# Editing a nanobody against a 4-fold beta flower protein

The target is a 4-fold beta flower domain-containing protein from Bacteria division WOR-3.

Target sequence (possibly a single domain): MTGDLPIYDKFGTAQYRLCDLVFYDYQGKPRGFLVGEAVYDIRGQHRGFYKSYVMRDRMGMVIGFAEGARIEGMTLPLVNIPSVPYRNLPAPEPPPDCNHKDCREGPPKWSMMPLGNMLVL

Starting nanobody (numbered sequentially along the chain): QVQLAETGGGLVQPGGARTLSCAASESVSSLYAMGWYRQAPGKPRELVAEIFSDGSTSYGDSLKGRFTISRDNAANTVNLQMNNLAPEDTALYYCNADLLRGGILSEYWGQGTQVTVSS

Predicted complex (target, then binder):
């Protein structure tokens, strides 16, 4: 499916799917939004960045990646390709004032926060 | 439960300076980020400044280098030095903290302190 891009954690496990600027979990529930390079949760709180297949927390540490990611100084794990859910639940509009933010690029190190915790309310 | 207590608000003349302080009721050793947001009437809440666990900082775009955040770990506080204040800086200023414990992020907010810049 075009635009259904798995986002893998540091163990190669997919935690989210990016589809049409919305991050979904593997039950098809919307969990966040991509606005430019900025990643917001469903409440509109800024949680990090996504740029060039690399997902970063607010400190700029690597928290996840998509196929095609390249990070100098970092070896990415082999991935477990997941089954795609048969449908997505409807996503709401992003809350007001979810603005673009330029990606903060930290050192080539994994975030202390697991990817699966990034977009959990 | 972490409680955040803001101090330092009040009335200031244009061009003046203020320091806001936020004290956390618990140690900031589990801190992911701590800082300040503000909200003027009729406007959305916006980032002012934050300091991360590694000491790095981030500032809102509208501040133009006039504000400086710092942290005193011994006192479990963050301070916001605000210089060259203007009427557009009038807002309710909120302390905010994210603590990371066992991979879980817990978010806390203060009640806010009013800063009013009057001509």
């Amino acid at each position: 499916m075009t635009g259904d891009l798995p986002i893998y954690d540091k163990f190669g496990t997919a935690q989210y799917r990016l589809c049409d600027l919305v991050f979904y979990d593997y039950q098809g529930k919307p969990r966040g939004f991509l606005v430019g390079e900025a990643v917001y949760d469903i409440r509109g709180q800024h949680r990090g960045f996504y740029k060039s297949y690399v997902m970063r927390d607010r400190m700029g540490m690597v928290i996840g990646f998509a196929e095609g990611a390249r990070i100098e100084g970092m070896t990415l794990p082999l991935v477990n390709i997941p089954s795609v859910p048969y449908r997505n639940l409807p996503a709401p509009e992003p809350p007001p004032d979810c603005n673009h933010k330029d990606c903060r690029e930290g050192p080539p190190k994994w975030s202390m926060m697991p990817l699966g915790n990034m977009l959990v309310l | 439960q972490v409680q955040l207590a803001e101090t330092g608000g009040g009335l200031v003349q244009p061009g003046g300076a203020r320091t806001l302080s936020c004290a956390a009721s618990e140690s900031v050793s589990s801190l992911y980020a701590m800082g300040w947001y503000r909200q003027a009437p009729g406007k959305p809440r916006e980032l002012v400044a934050e300091i991360f666990s590694d000491g790095s900082t981030s500032y809102g775009d509208s501040l133009k280098g006039r504000f400086t955040i710092s942290r005193d770990n011994a006192a479990n506080t963050v301070n916001l030095q605000m210089n060259n204040l203007a009427p557009e800086d009038t807002a309710l200023y909120y302390c905010n903290a994210d603590l990371l414990r066992g991979g879980i992020l817990s978010e806390y907010w203060g009640q806010g302190t009013q800063v009013t810049v009057s001509s």

All structures and binding outcomes here were computed, and none was measured.

## Round 1: Y32->S + D54->E + L100->A

The binder's Y32, in CDR1, lay against target D57, R58 and M59, hydrogen bonding to D57 and the R58 backbone. D54 in CDR2 touched target M59, and L100 in CDR3 met target M112 and M113.

Together, the edits seemed to hurt predicted binding badly, and no reliable complex emerged. Shrinking two large side chains may have removed useful packing, but no single edit could be blamed.

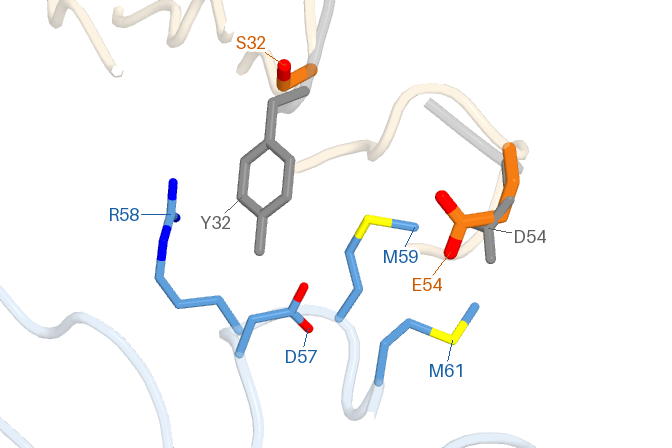
Y32->S and D54->E overlaid on the earlier pose near target D57, R58 and M59, with old side chains gray, new ones orange and target residues blue. Each close-up shows one of several predicted models, with close polar atoms joined by dashes; the text counts only contacts that most of the models share.

## Round 2: G103->S

G103, in the binder's CDR3, hydrogen bonded through its backbone to N117 on a target helix.

Serine made the modelled binder far less sticky, and its placement became uncertain. Glycine allows backbone shapes that other residues resist, and this loop may have needed one.

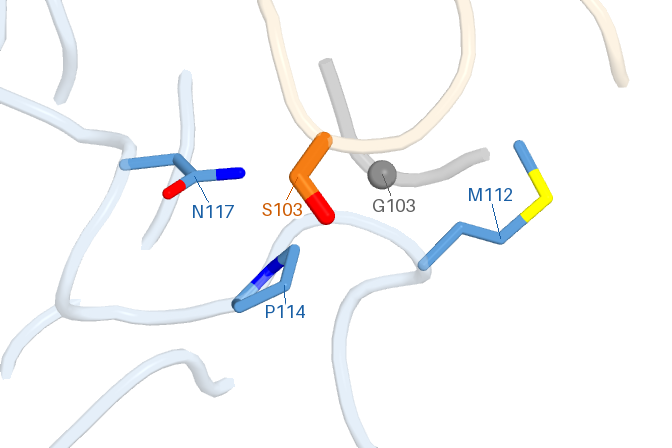
G103->S beside target M112, P114 and N117.

## Round 3: E50->Y

The binder's E50, in CDR2, formed a salt bridge with R58 on a target loop.

Predicted binding deteriorated sharply, with no dependable pose. Tyrosine is bulky and neutral, so it probably could not stand in for a carboxylate facing arginine.

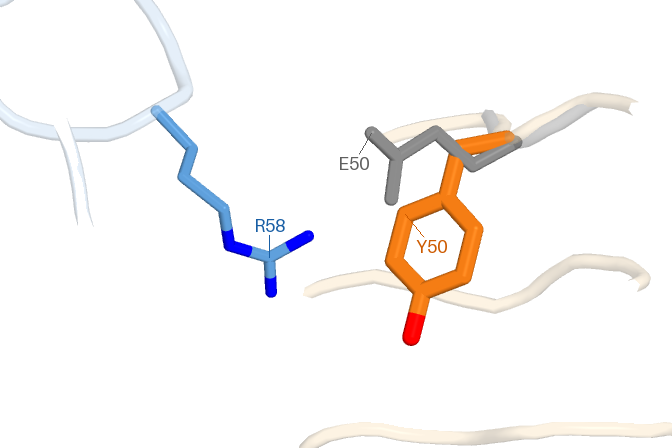
E50->Y overlaid on the earlier pose by target R58.

## Round 4: D98->T

D98 reached from the binder's CDR3 to make its own salt bridge with target R58.

The threonine variant fell far short of the template, the best design so far, in predicted binding. It could not be docked convincingly, suggesting that R58 needed both acidic partners.

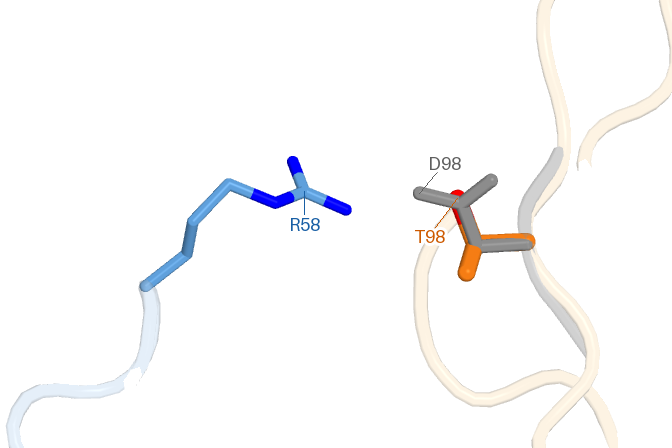
D98->T overlaid on the earlier pose by target R58.

## Round 5: F52->Y

The ring of F52, in the binder's CDR2, rested against target R58, M59 and R104.

With tyrosine there, the binder was predicted to bind much less strongly, and its position was unresolved. The added hydroxyl may have lacked room or a hydrogen bonding partner.

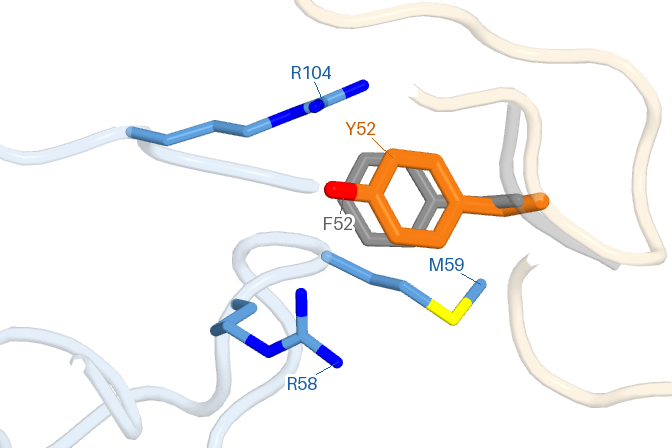
F52->Y overlaid on the earlier pose among target R58, M59 and R104.

## Round 6: S56->D

S56, also in CDR2, hydrogen bonded to R104 on a target loop.

Much of the predicted affinity was lost, along with any trustworthy pose. An acid near arginine looks attractive, but aspartate's shape, or repulsion from the binder's nearby D54, may have outweighed that.

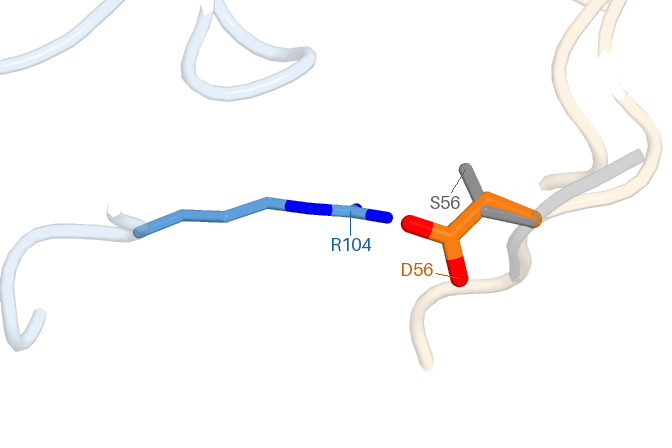
S56->D overlaid on the earlier pose near target R104.

## Round 7: Y32->W

The binder's Y32 combined packing against target D57, R58 and M59 with hydrogen bonds to D57 and the R58 backbone.

Tryptophan seemed to help predicted binding, and this design became the template. W32 covered the same residues without those hydrogen bonds, so broad aromatic contact may have mattered more than the hydroxyl.

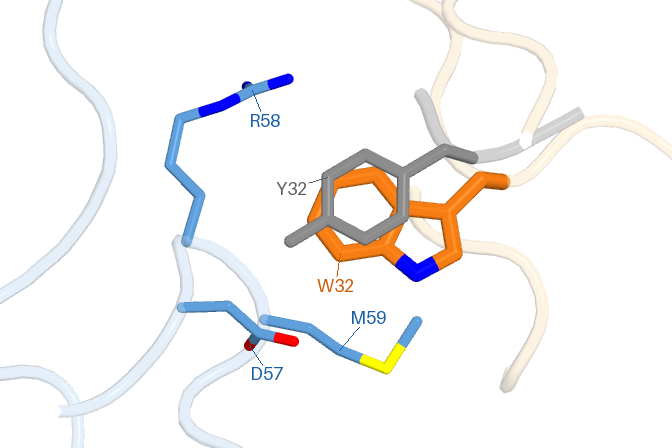
Y32->W against target D57, R58 and M59.

## Round 8: D54->Y

The binder's short, acidic D54 leaned on target M59.

The edit left the modelled binder much less sticky than the W32 template, with no clear docking position. Aromatic rings often suit methionine, but this spot may have required aspartate's compact shape or its charge.

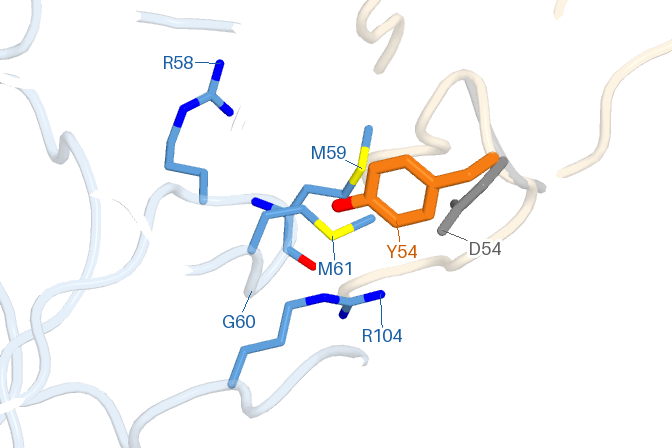
D54->Y overlaid on the earlier pose near target R58, M59, M61 and R104.

## Round 9: D54->E

This edit lengthened the same M59-facing side chain by one carbon and kept its charge.

Computed binding dropped steeply, and the pose was again unreliable. Charge alone was apparently not enough, which pointed to aspartate's precise geometry. This edit could also have been sufficient to cause the loss in round 1.

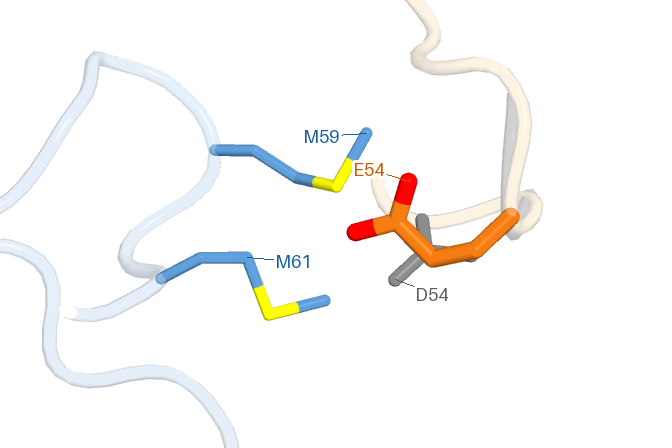
D54->E overlaid on the earlier pose near target M59 and M61.

## Round 10: F52->L

Leucine replaced the binder ring that sat against target R58, M59 and R104, keeping the position hydrophobic.

The variant badly underperformed the template in the prediction and found no convincing fit. Taken with the tyrosine result, this suggested a site that wanted a flat ring without a polar tip.

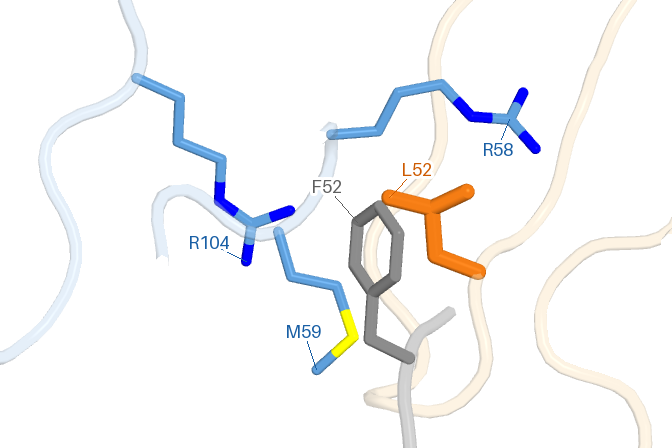
F52->L among target R58, M59 and R104.

## Round 11: S53->M

S53, in the binder's CDR2, only grazed target M59.

Carrying methionine, the binder was expected to bind more strongly, and it became the new template. M53 brushed both M59 and M112. A flexible, nonpolar chain plausibly suited these target methionines, though such light contacts explained little.

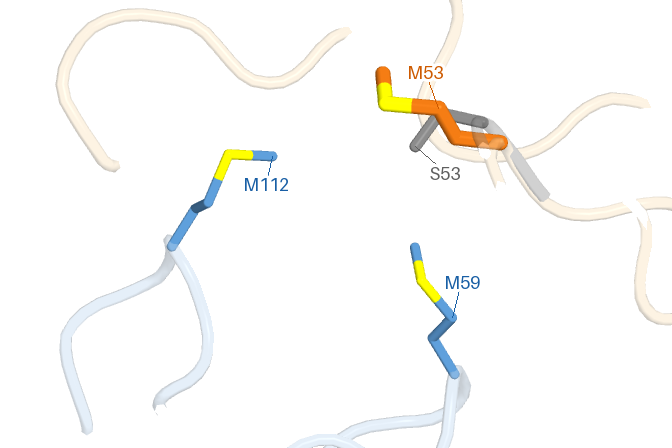
S53->M near target M59 and M112.

## Round 12: W32->Y + L105->M + E107->R

In the template, W32 covered target D57, R58 and M59. In CDR3, L105 skimmed target R58 and M113, while E107 had no lasting contact.

The combination gained predicted affinity and was carried forward. The restored Y32 now packed against M59 and hydrogen bonded to its backbone, and M105 settled onto M113. R107 sat near target R58, normally an unfavorable pairing of positive charges.

Elsewhere, the binder's M53 pressed onto M59 and D54 gained a salt bridge to target R104, while binder T57 lost its backbone hydrogen bond to R104. The interface may have shifted into a better overall fit, but no edit could be credited individually.

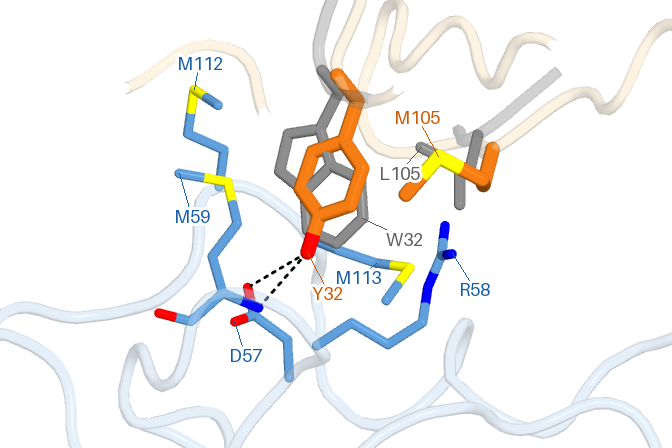
W32->Y and L105->M with target D57, R58, M59, M112 and M113.

## Round 13: F52->L + S56->D + D98->I

The binder's F52 lay against target R58 and M59, S56 hydrogen bonded to R104, and D98 paired with R58.

These edits seemed very harmful to predicted binding, leaving no credible pose. The first two had each been damaging alone, and isoleucine, like threonine before it, removed an acid from R58. Any of them might have sufficed.

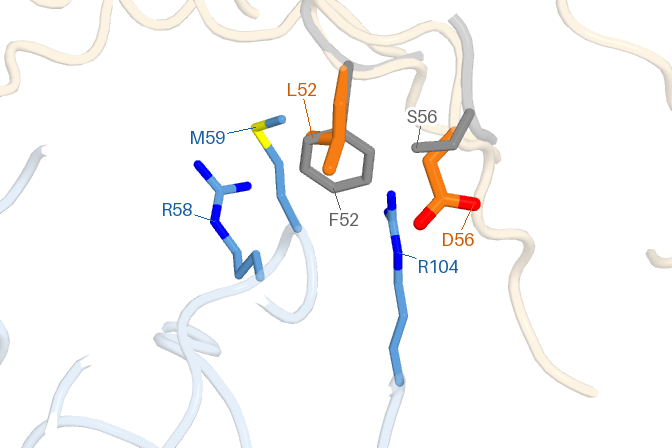
F52->L and S56->D overlaid on the earlier pose near target R58, M59 and R104.

## Round 14: M34->V

M34, in the binder's CDR1, made no consistent contact with the target.

Valine left the modelled binder about as sticky as before, and the template was kept. V34 also stayed clear of the target, which probably explained the indifference.

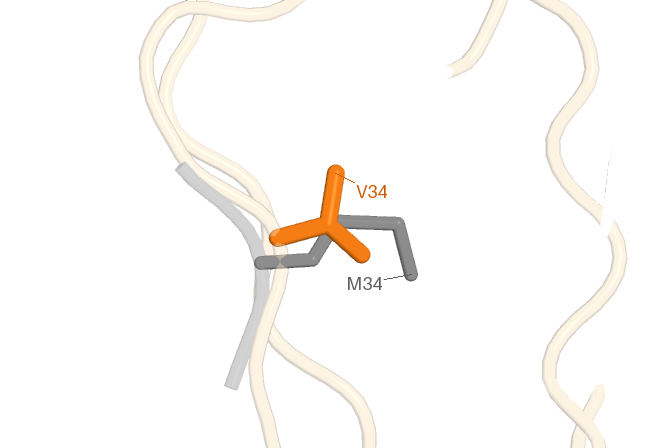
M34->V, with no target residue close enough to draw.

## Round 15: D54->I

By now, the binder's D54 both touched target M59 and formed a salt bridge with R104.

Predicted binding worsened greatly, and the complex could not be placed with confidence. Isoleucine could not pair with arginine, but since glutamate had also fared poorly, both shape and charge may have counted.

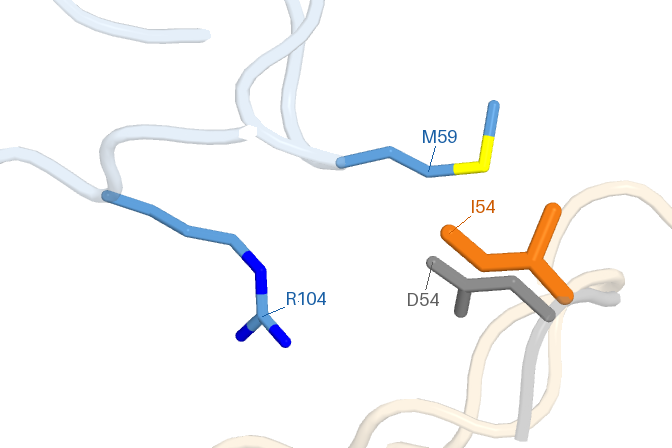
D54->I near target M59 and R104.

## Round 16: L100->V + I104->F + R107->L

In the binder's CDR3, L100 packed against target M112 and M113, I104 just reached N117, and R107 lay near R58.

The variant was predicted to trail the template by a wide margin. V100 kept M112 but lost M113, F104 lay against N117, and L107 met target Q45. The shorter reach of valine may have been costly, though the edits were not separated.

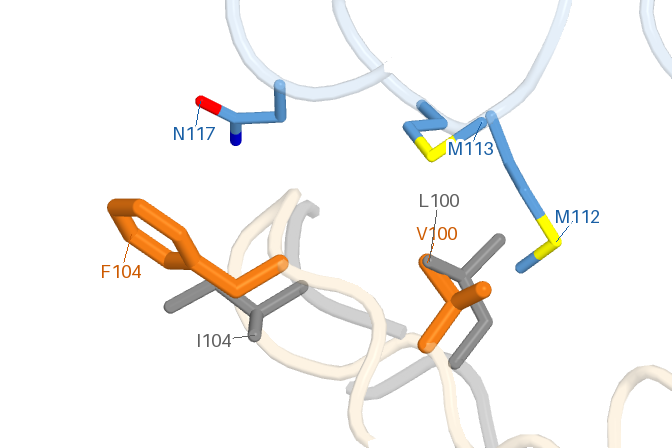
L100->V and I104->F beside target M112, M113 and N117.

## What the predictions favor

The best design came from round 12 and differed from the start by S53->M + L105->M + E107->R. Its predicted binding was far better, with moderate confidence in the modelled interface.

Final sequence: QVQLAETGGGLVQPGGARTLSCAASESVSSLYAMGWYRQAPGKPRELVAEIFMDGSTSYGDSLKGRFTISRDNAANTVNLQMNNLAPEDTALYYCNADLLRGGIMSRYWGQGTQVTVSS

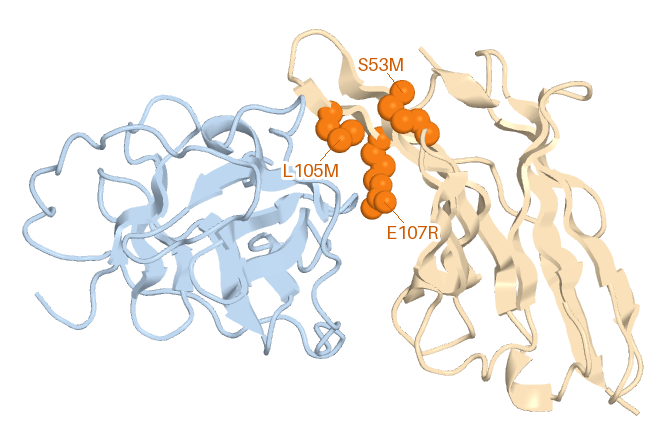
The final complex, with the target pale blue, the binder pale orange and side chains changed from the start as orange spheres.

The predictions favor a binder built around target R58 and M59. That means acids at binder positions 50 and 98 for R58, phenylalanine at 52 against both residues, and an aromatic at 32 and methionine at 53 by M59. Target R104 is best served by aspartate at 54 and serine at 56.

Along CDR3, they favor glycine at 103 for the backbone bond to target N117. Leucine at 100 and methionine at 105 cover the target's M112 and M113 patch, although neither position was tested alone. Nor was R107 shown to help by itself.

The changes to avoid are neutralizing either partner of R58, adding an acid at 56, giving 103 a side chain, or replacing F52 or D54, where even close chemical relatives sharply weakened predicted binding.